# Fitting a helical minibinder to dephospho-CoA kinase

This site on bacterial dephospho-CoA kinase posed a problem of mixed chemistry. Aromatic and aliphatic side chains lay among acidic, basic and amide groups, so a binder had to cover greasy surface without depriving the polar groups of partners. The enzyme catalyses the last reaction of coenzyme A biosynthesis.

Target sequence: MAIIIGVTGRVGVGKTYLIEGLLKNEPSYDVIDLDKLGHEVLKQESIKEALIKTFGNDILKKNHEVNRGRLGDIIFNDLTQLRLLNNISHPAIKKLAEARIKTSKQNAIIIVGALIKEIGLITRCNYIISIIADNKKREETLGIKKRIDKYQQSDKQYKLMATHVFKNTFLKDIVEKFSVLVQNLLR

Starting minibinder, 67 residues: DEPPPNETEAERLRREYRRAAEEAFFQAIKILGPSPSWEEIFEAQVDRNADEAAEGGEAELRRLLGQ

Predicted complex (target, then binder):
């Protein structure tokens, strides 16, 4: 049975950087990136069908891909519309993640993403590492994501779901420290 | 994070509506990607939508929030 480690935290705390560094040292981990799965679910025919039923026929482009612009213009008007999208997409993301867990041949699986709780994957994890960082340094990494920063959950909320808290100091040894933490959870 | 002092129940429900909408917005952005126009649409509507829900009274706001 694989050990499953959730890695979560606010955008800008360095989740991707730490995971990429971990894999350079230990390439035998499988990584399930929830943001990538989010983009993949919009390609599923069952999801396109649910979106059309919910939001109307005009949310597909001529090439049969979801028109993200059109869909966004519909859903960002109110809470009910936002919830409709999330309630279609989150179960589909969860199902993809569970399929990846089932087919993994590795002894360790990392599930990474800011929405691990909302997608319903907390109970699949043996451990949850919430990454925090100095807020000033975190804000410097955001770039265009600065516009969405205020809508994120707080560090307090991420700490509440965690078995372990890891502070990304952005120092040169931080990947090694993160790797030691992960190795200790795996024994 | 802390509620305002002397907040009424109606003020609490409106604050919670906005927080729920912000969380749902962030979740949706993770699927669709960010766009300045969507933030503008959201911010133009969210407080008005909370006010319209509140016109049904505190019970209506609680219903929308699942409380």
């Amino acid at each position: 049975m694989a050990i499953i480690i959730g890695v979560t935290g606010r955008v800008g705390v360095g989740k991707t950087y730490l995971i990429e560094g971990l894999l350079k040292n230990e390439p035998s981990y499988d990584v399930i990136d929830l943001d990538k799965l989010g983009h993949e679910v919009l390609k599923q025919e069952s999801i396109k069908e649910a979106l059309i039923k919910t939001f109307g026929n005009d949310i597909l482009k001529k090439n049969h891909e979801v028109n993200r612009g059109r869909l966004g213009d519909i859903i960002f008007n109110d809470l009910t519309q936002l919830r409709l999208l999330n309630n279609i997409s989150h179960p589909a993301i969860k199902k993809l993640a569970e399929a990846r867990i089932k087919t993994s041949k590795q002894n360790a699986i990392i599930i990474v993403g800011a929405l691990i709780k909302e997608i319903g994957l907390i109970t699949r994890c043996n451990y949850i590492i919430s990454i925090i960082a100095d807020n000033k340094k975190r804000e410097e990494t955001l770039g265009i994501k600065k516009r969405i920063d205020k809508y994120q959950q707080s560090d307090k909320q991420y700490k509440l779901m965690a078995t372990h808290v890891f502070k990304n100091t952005f120092l040169k040894d931080i990947v090694e420290k993160f790797s030691v933490l992960v190795q200790n959870l795996l024994r | 994070d802390e509620p305002p002092p002397n907040e009424t129940e109606a003020e609490r429900l409106r604050r919670e509506y906005r927080r729920a909408a912000e969380e749902a917005f962030f979740q949706a952005i993770k699927i669709l990607g960010p766009s300045p126009s969507w933030e503008e649409i959201f911010e133009a509507q969210v407080d008005r939508n909370a006010d319209e829900a509140a016109e049904g009274g505190e019970a209506e706001l609680r219903r929308l929030l699942g409380q």

All structures and statements about binding here came from computation, and none from experiment.

In the starting model, the binder's first helix laid F25 against target F76 and Y151, and set F26 among target V11, A114, L115, I148, Y151 and Q152. Its second helix added aromatic contacts and salt bridges, while its third made only limited contact. Each step edited the running best, which at first was this design.

## Step 1: P36→K

P36→K, at the start of the binder's second helix, left predicted affinity about unchanged. Proline had rested against target R147. Lysine kept that contact but put a positive charge beside the arginine. A flexible side chain can turn its charge toward water, which may have limited the repulsion. The edit was not kept.

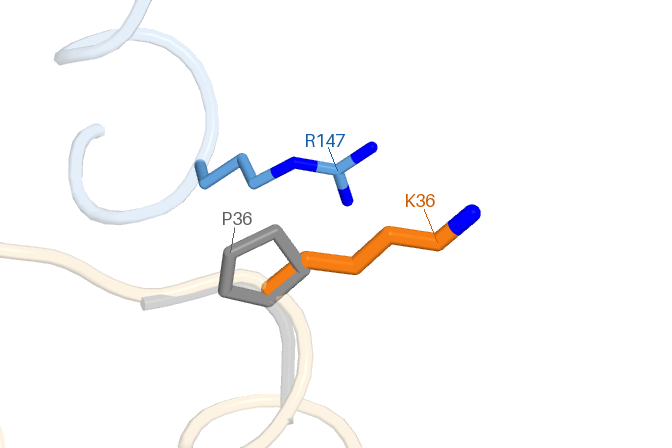
P36→K beside target R147, with the old side chain in gray, the new one in orange and target residues in blue. Here and below, any dashes link polar atoms that lie close in one sampled model; the description keeps to bonds found in a majority of the models.

## Step 2: L32→D

With L32→D, at the end of the first helix, predicted affinity decreased sharply. Leucine had nestled against target R68, L71, I75, F76 and L85, a largely nonpolar patch. The variant could not be placed reliably on the target, so its contacts were unknown. The likely cost was that of stripping water from a short carboxylate in hydrophobic surroundings. Leucine stayed.

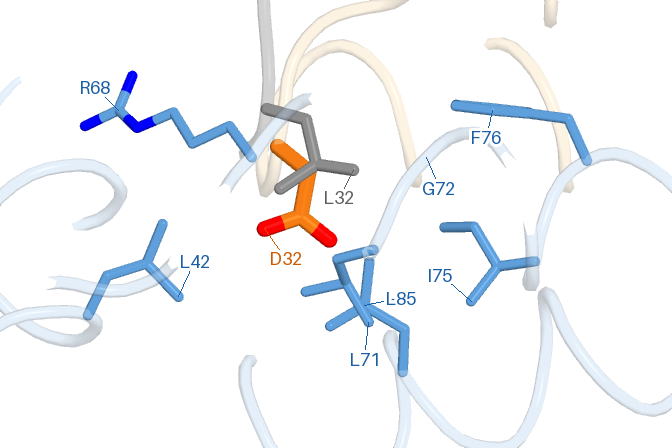
L32→D, laid onto the earlier design's pose, among target L42, R68, L71, I75, F76 and L85.

## Step 3: K30→R

The first-helix edit K30→R scored level with the running best. Both side chains formed a salt bridge with target D35 and lay against target L115, although arginine also approached the like charge of target K145. Either base apparently met the need here, and lysine was retained.

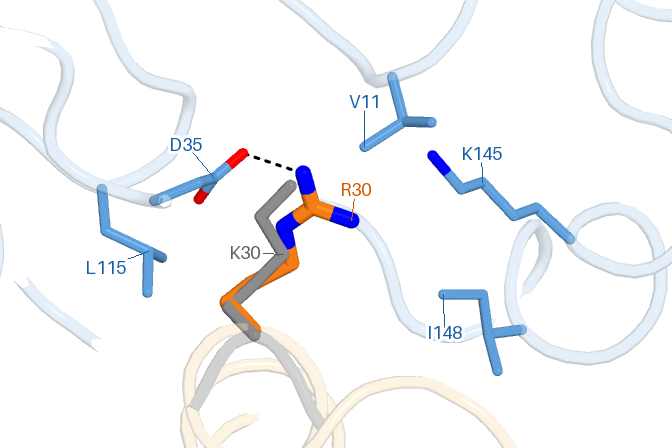
K30→R with target V11, D35, L115, K145 and I148.

## Step 4: A28→L

A28→L, in the first helix, was expected to hurt binding. Alanine had touched target F76 while its backbone hydrogen-bonded to target N86. Leucine reached target I75, F76, L82 and L85, but the backbone bond disappeared. Despite gains elsewhere, binder I31 lost target S89, binder L32 lost target I75, and binder E43 lost its salt bridge to target K150. The larger side chain probably displaced its neighbours from a close fit, and it was discarded.

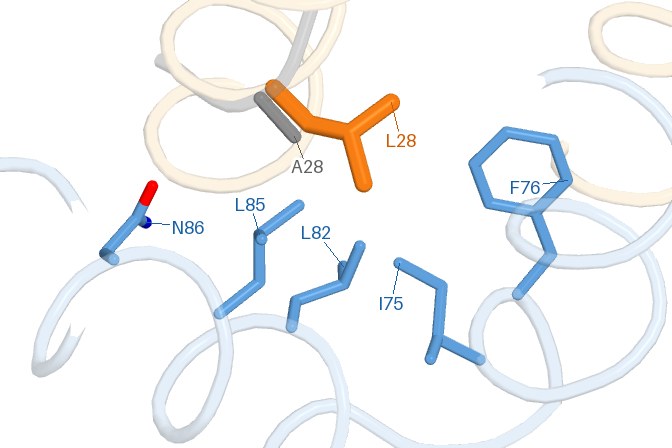
A28→L facing target I75, F76, L82, L85 and N86.

## Step 5: E58→V

Predicted affinity held steady after E58→V. Neither residue at this third-helix position made lasting contact with the target, so removing the charge presumably mattered little to the interface. The running best remained the starting design.

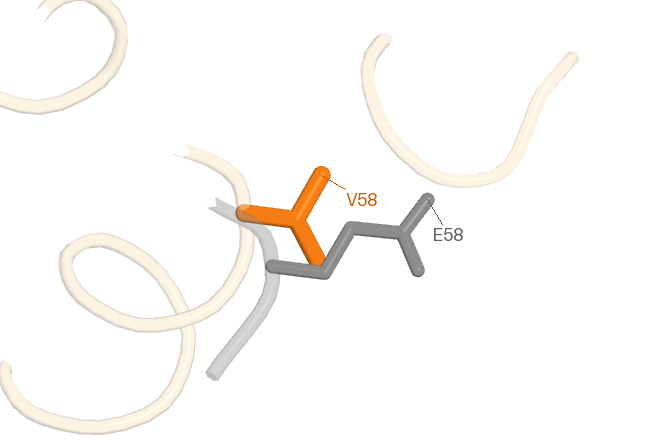
E58→V, with no target residue near enough to be drawn.

## Step 6: L64→F

L64→F, near the end of the third helix, was expected neither to help nor to hurt. The backbone hydrogen bond to target R83 persisted, and the ring added contact with target L79 and R83. Binder F42 and V46 also reached target L79, while binder N49 lost its bond to the backbone of target N77. The gains and the loss may have offset each other. The edit was not carried forward.

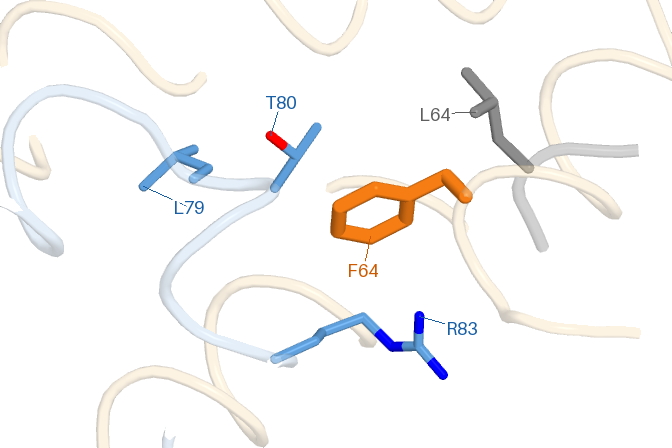
L64→F near target L79, T80 and R83.

## Step 7: A20→K

A20→K made no appreciable difference to predicted affinity. This first-helix alanine had only grazed target L79 and R83, and lysine merely brushed L79. The position seemed to lie at the rim, where a long charged chain could remain in water. Alanine was kept.

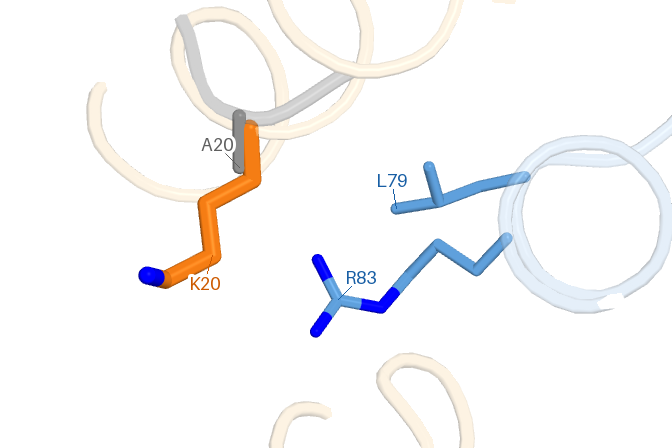
A20→K alongside target L79 and R83.

## Step 8: A28→G

A28→G scored about the same as the running best. Glycine gave up alanine's packing on target F76 and its backbone bond to target N86, leaving faint contact with those residues and target L85. Elsewhere, binder E39 gained a hydrogen bond to target Y151. Together with the leucine result, this suggested that the position tolerated lost volume better than added bulk. The edit was not adopted.

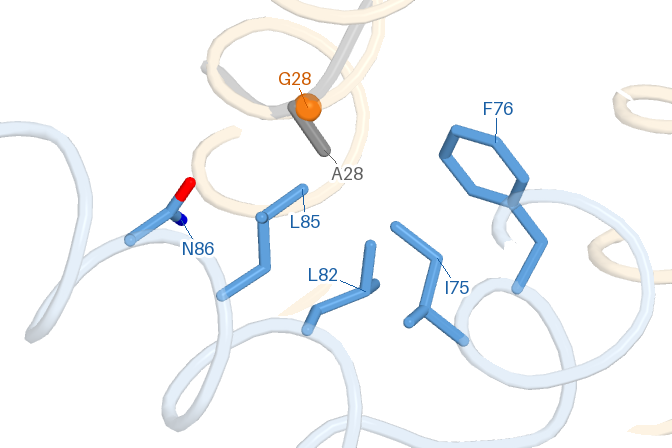
A28→G opposite target I75, F76, L82, L85 and N86.

## Step 9: L32→I

Predicted affinity increased with L32→I. Isoleucine kept leucine's contacts with target R68 and F76 but no longer packed against L71, I75 or L85. Binder D1 and E39 gained hydrogen bonds to target S154 and Y151 respectively, and binder P34 met target I148, while binder E43, N49 and L64 each lost a polar contact.

These exchanges did not clearly explain the gain. The branched isomer may have let the binder settle differently while preserving the nonpolar character that aspartate lacked. This variant became the running best.

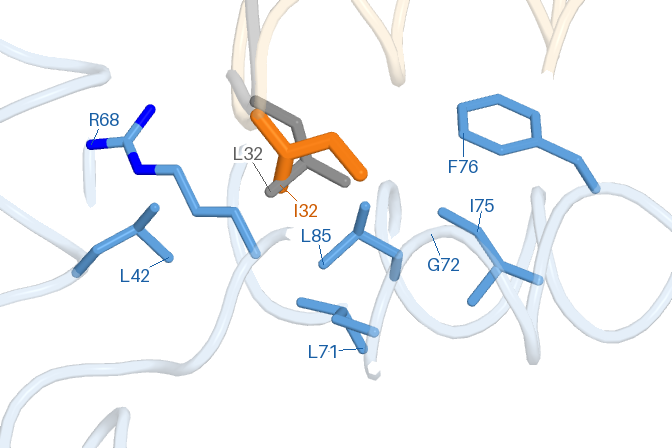
L32→I among target L42, R68, L71, I75, F76 and L85.

## Step 10: Q27→S

Q27→S scored below the new running best. From the first helix, glutamine had hydrogen-bonded to target N86 and stretched along target H90, L115 and E118. Serine retained only the L115 contact, and binder W38 lost its bond to target D73. Although polar, serine was probably too short to stand in for the amide, and new bonds from binder R19 did not compensate. Glutamine stayed.

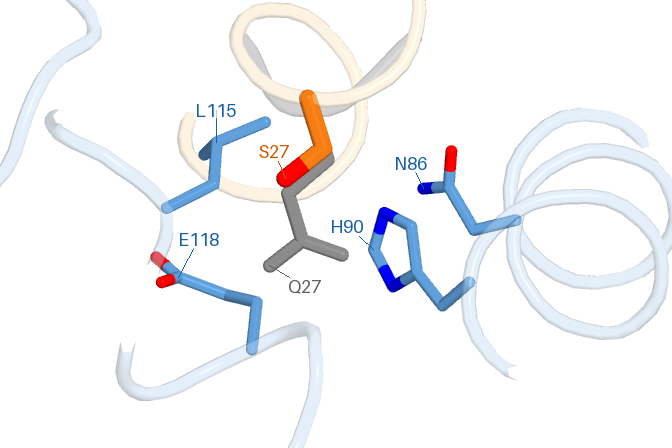
Q27→S with target N86, H90, L115 and E118.

## Step 11: G33→S

G33→S, in the loop between the first two helices, brought a large decrease in predicted affinity. Glycine had made no persistent target contact. Serine gained a hydrogen bond to target R68, but binder I32 lost its packing on that arginine and binder A28 parted from target F76. Glycine can adopt backbone angles that other residues resist, so serine may have distorted the turn and shifted the adjoining helix. The edit was rejected.

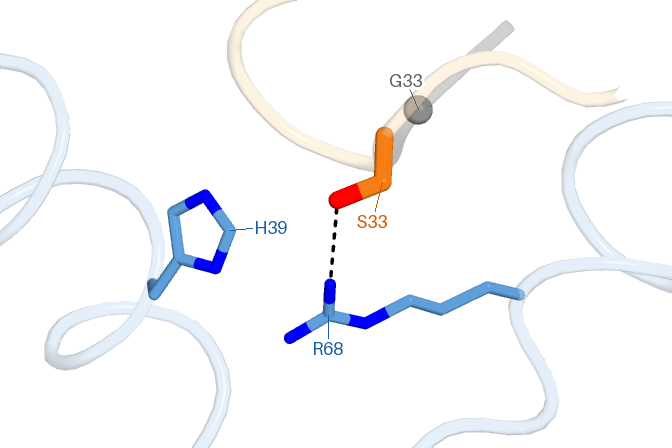
G33→S near target H39 and R68.

## Step 12: Q27→W

Q27→W decreased predicted affinity. Tryptophan lay against target N86, H90 and L115, but lacked glutamine's hydrogen bond to N86 and its contact with target E118. A broad ring apparently could not replace a well-placed amide in this partly polar spot. The running best was unchanged.

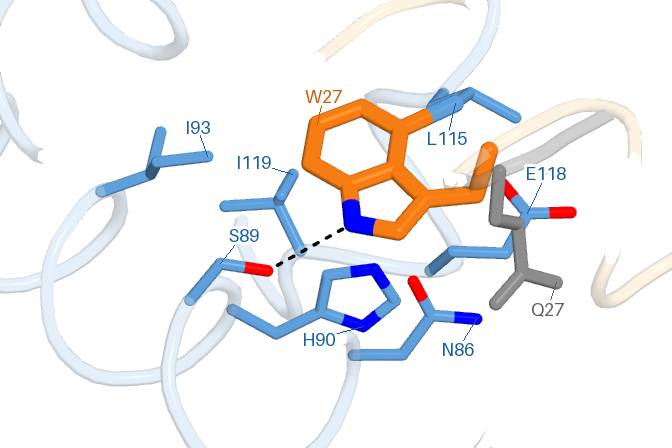
Q27→W among target N86, S89, H90, I93, L115, E118 and I119.

## Step 13: Q27→K

The Q27→K variant scored far below the running best. Lysine kept contact with target L115 and E118 and formed a salt bridge with the latter, yet lost target N86 and H90. All three replacements had forfeited the N86 hydrogen bond, which pointed to its importance. The contacts did not show why lysine fared so poorly, though partial burial of its charge was one possibility. The edit was dropped.

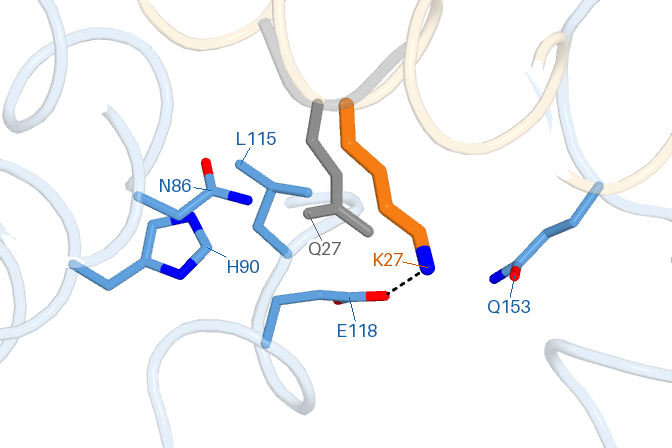
Q27→K with target N86, H90, L115, E118 and Q153.

## Step 14: A21→H

A21→H, in the first helix, was expected to hurt binding. In the running best, alanine only skimmed target L79 and L82, whereas histidine pressed against target D78 and L79. Binder R19 gained bonds to the target backbone, but binder E39 lost its salt bridge to target R147, and binder D1 and P34 lost contacts too. Making room for the ring may have shifted the whole binder. Alanine was retained.

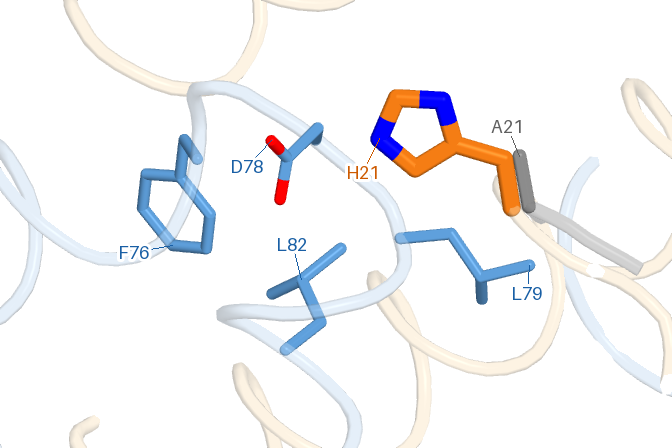
A21→H beside target F76, D78, L79 and L82.

## Step 15: S37→R

S37→R, early in the second helix, scored above the running best. Serine had lacked a stable partner, while arginine reached target D73 and formed a salt bridge. Binder W38 gained packing on D73 as it lost target R68, and binder Y17 and N49 bonded to the backbones of target L79 and N77 respectively. Contacts from binder D1 and P34 lapsed. The new charge pair plausibly drove the gain, and the edit joined I32 in the running best.

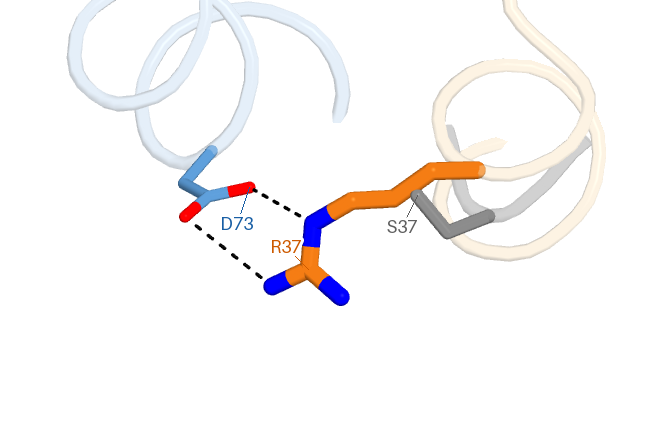
S37→R and target D73.

## Step 16: Y17→E

Predicted affinity decreased steeply with Y17→E. This first-helix tyrosine had both covered target L79 and hydrogen-bonded to its backbone. Glutamate did neither and made only glancing contact with target R83. Some packing appeared elsewhere, but binder Q27 lost its bond to target N86 and binder N49 its bond to target N77. Tyrosine seemed to anchor this edge of the interface, and it was kept.

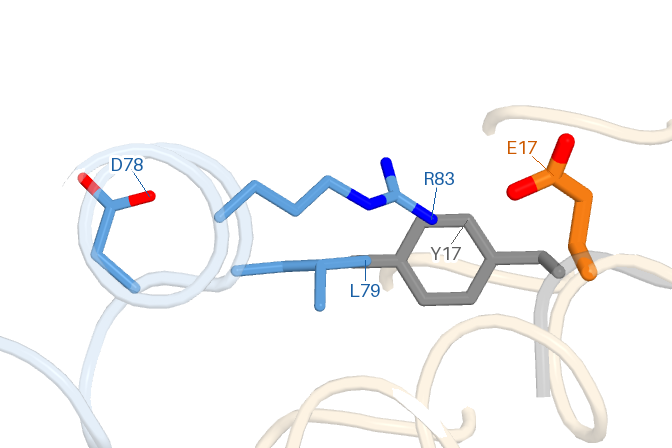
Y17→E near target D78, L79 and R83.

## The design carrying L32→I and S37→R

The best design overall was the one from step 15. With these two edits it scored far above the start, and its interface was predicted with confidence.

Final sequence: DEPPPNETEAERLRREYRRAAEEAFFQAIKIIGPSPRWEEIFEAQVDRNADEAAEGGEAELRRLLGQ

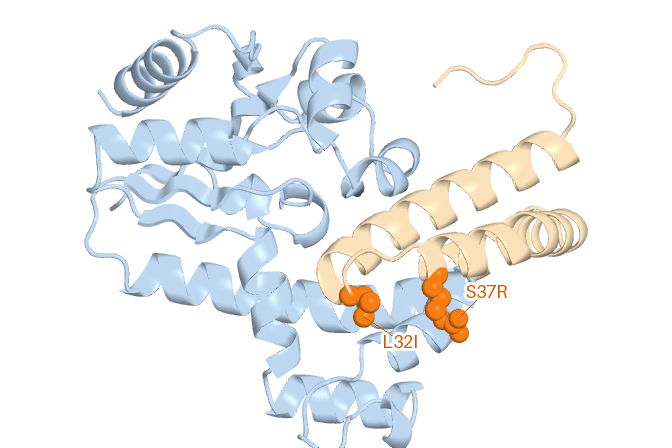
The final complex, with the target in pale blue, the binder in pale orange and the side chains from L32→I and S37→R as orange spheres.

## What this target wanted from a binder

The predictions favored a nonpolar core on the first helix. Binder F25, A28, I29 and I32 gathered around target F76, helped by W38 and I41 from the second helix, while binder F25, F26 and F42 met target Y151. Of these, only positions 28 and 32 were edited, so the roles of the others rested on modelled contacts alone. Position 32 did best with isoleucine, and position 28 with a small residue.

Around that core, the models preferred polar groups of suitable reach: tyrosine at binder position 17 for target L79, glutamine at 27 for target N86, lysine or arginine at 30 for target D35, and arginine at 37 for target D73. The unedited binder acids E39 and E43 complemented the basic patch of target R147 and K150.

The predictions disfavored acids at binder positions 17 and 32, bulky residues at 21 and 28, every tested replacement of Q27, and serine in place of the loop glycine at 33. The edits at 20, 36, 58 and 64 made little difference. A new contact was no guarantee of higher predicted affinity, particularly when it came at the expense of the existing fit around target F76 and N86.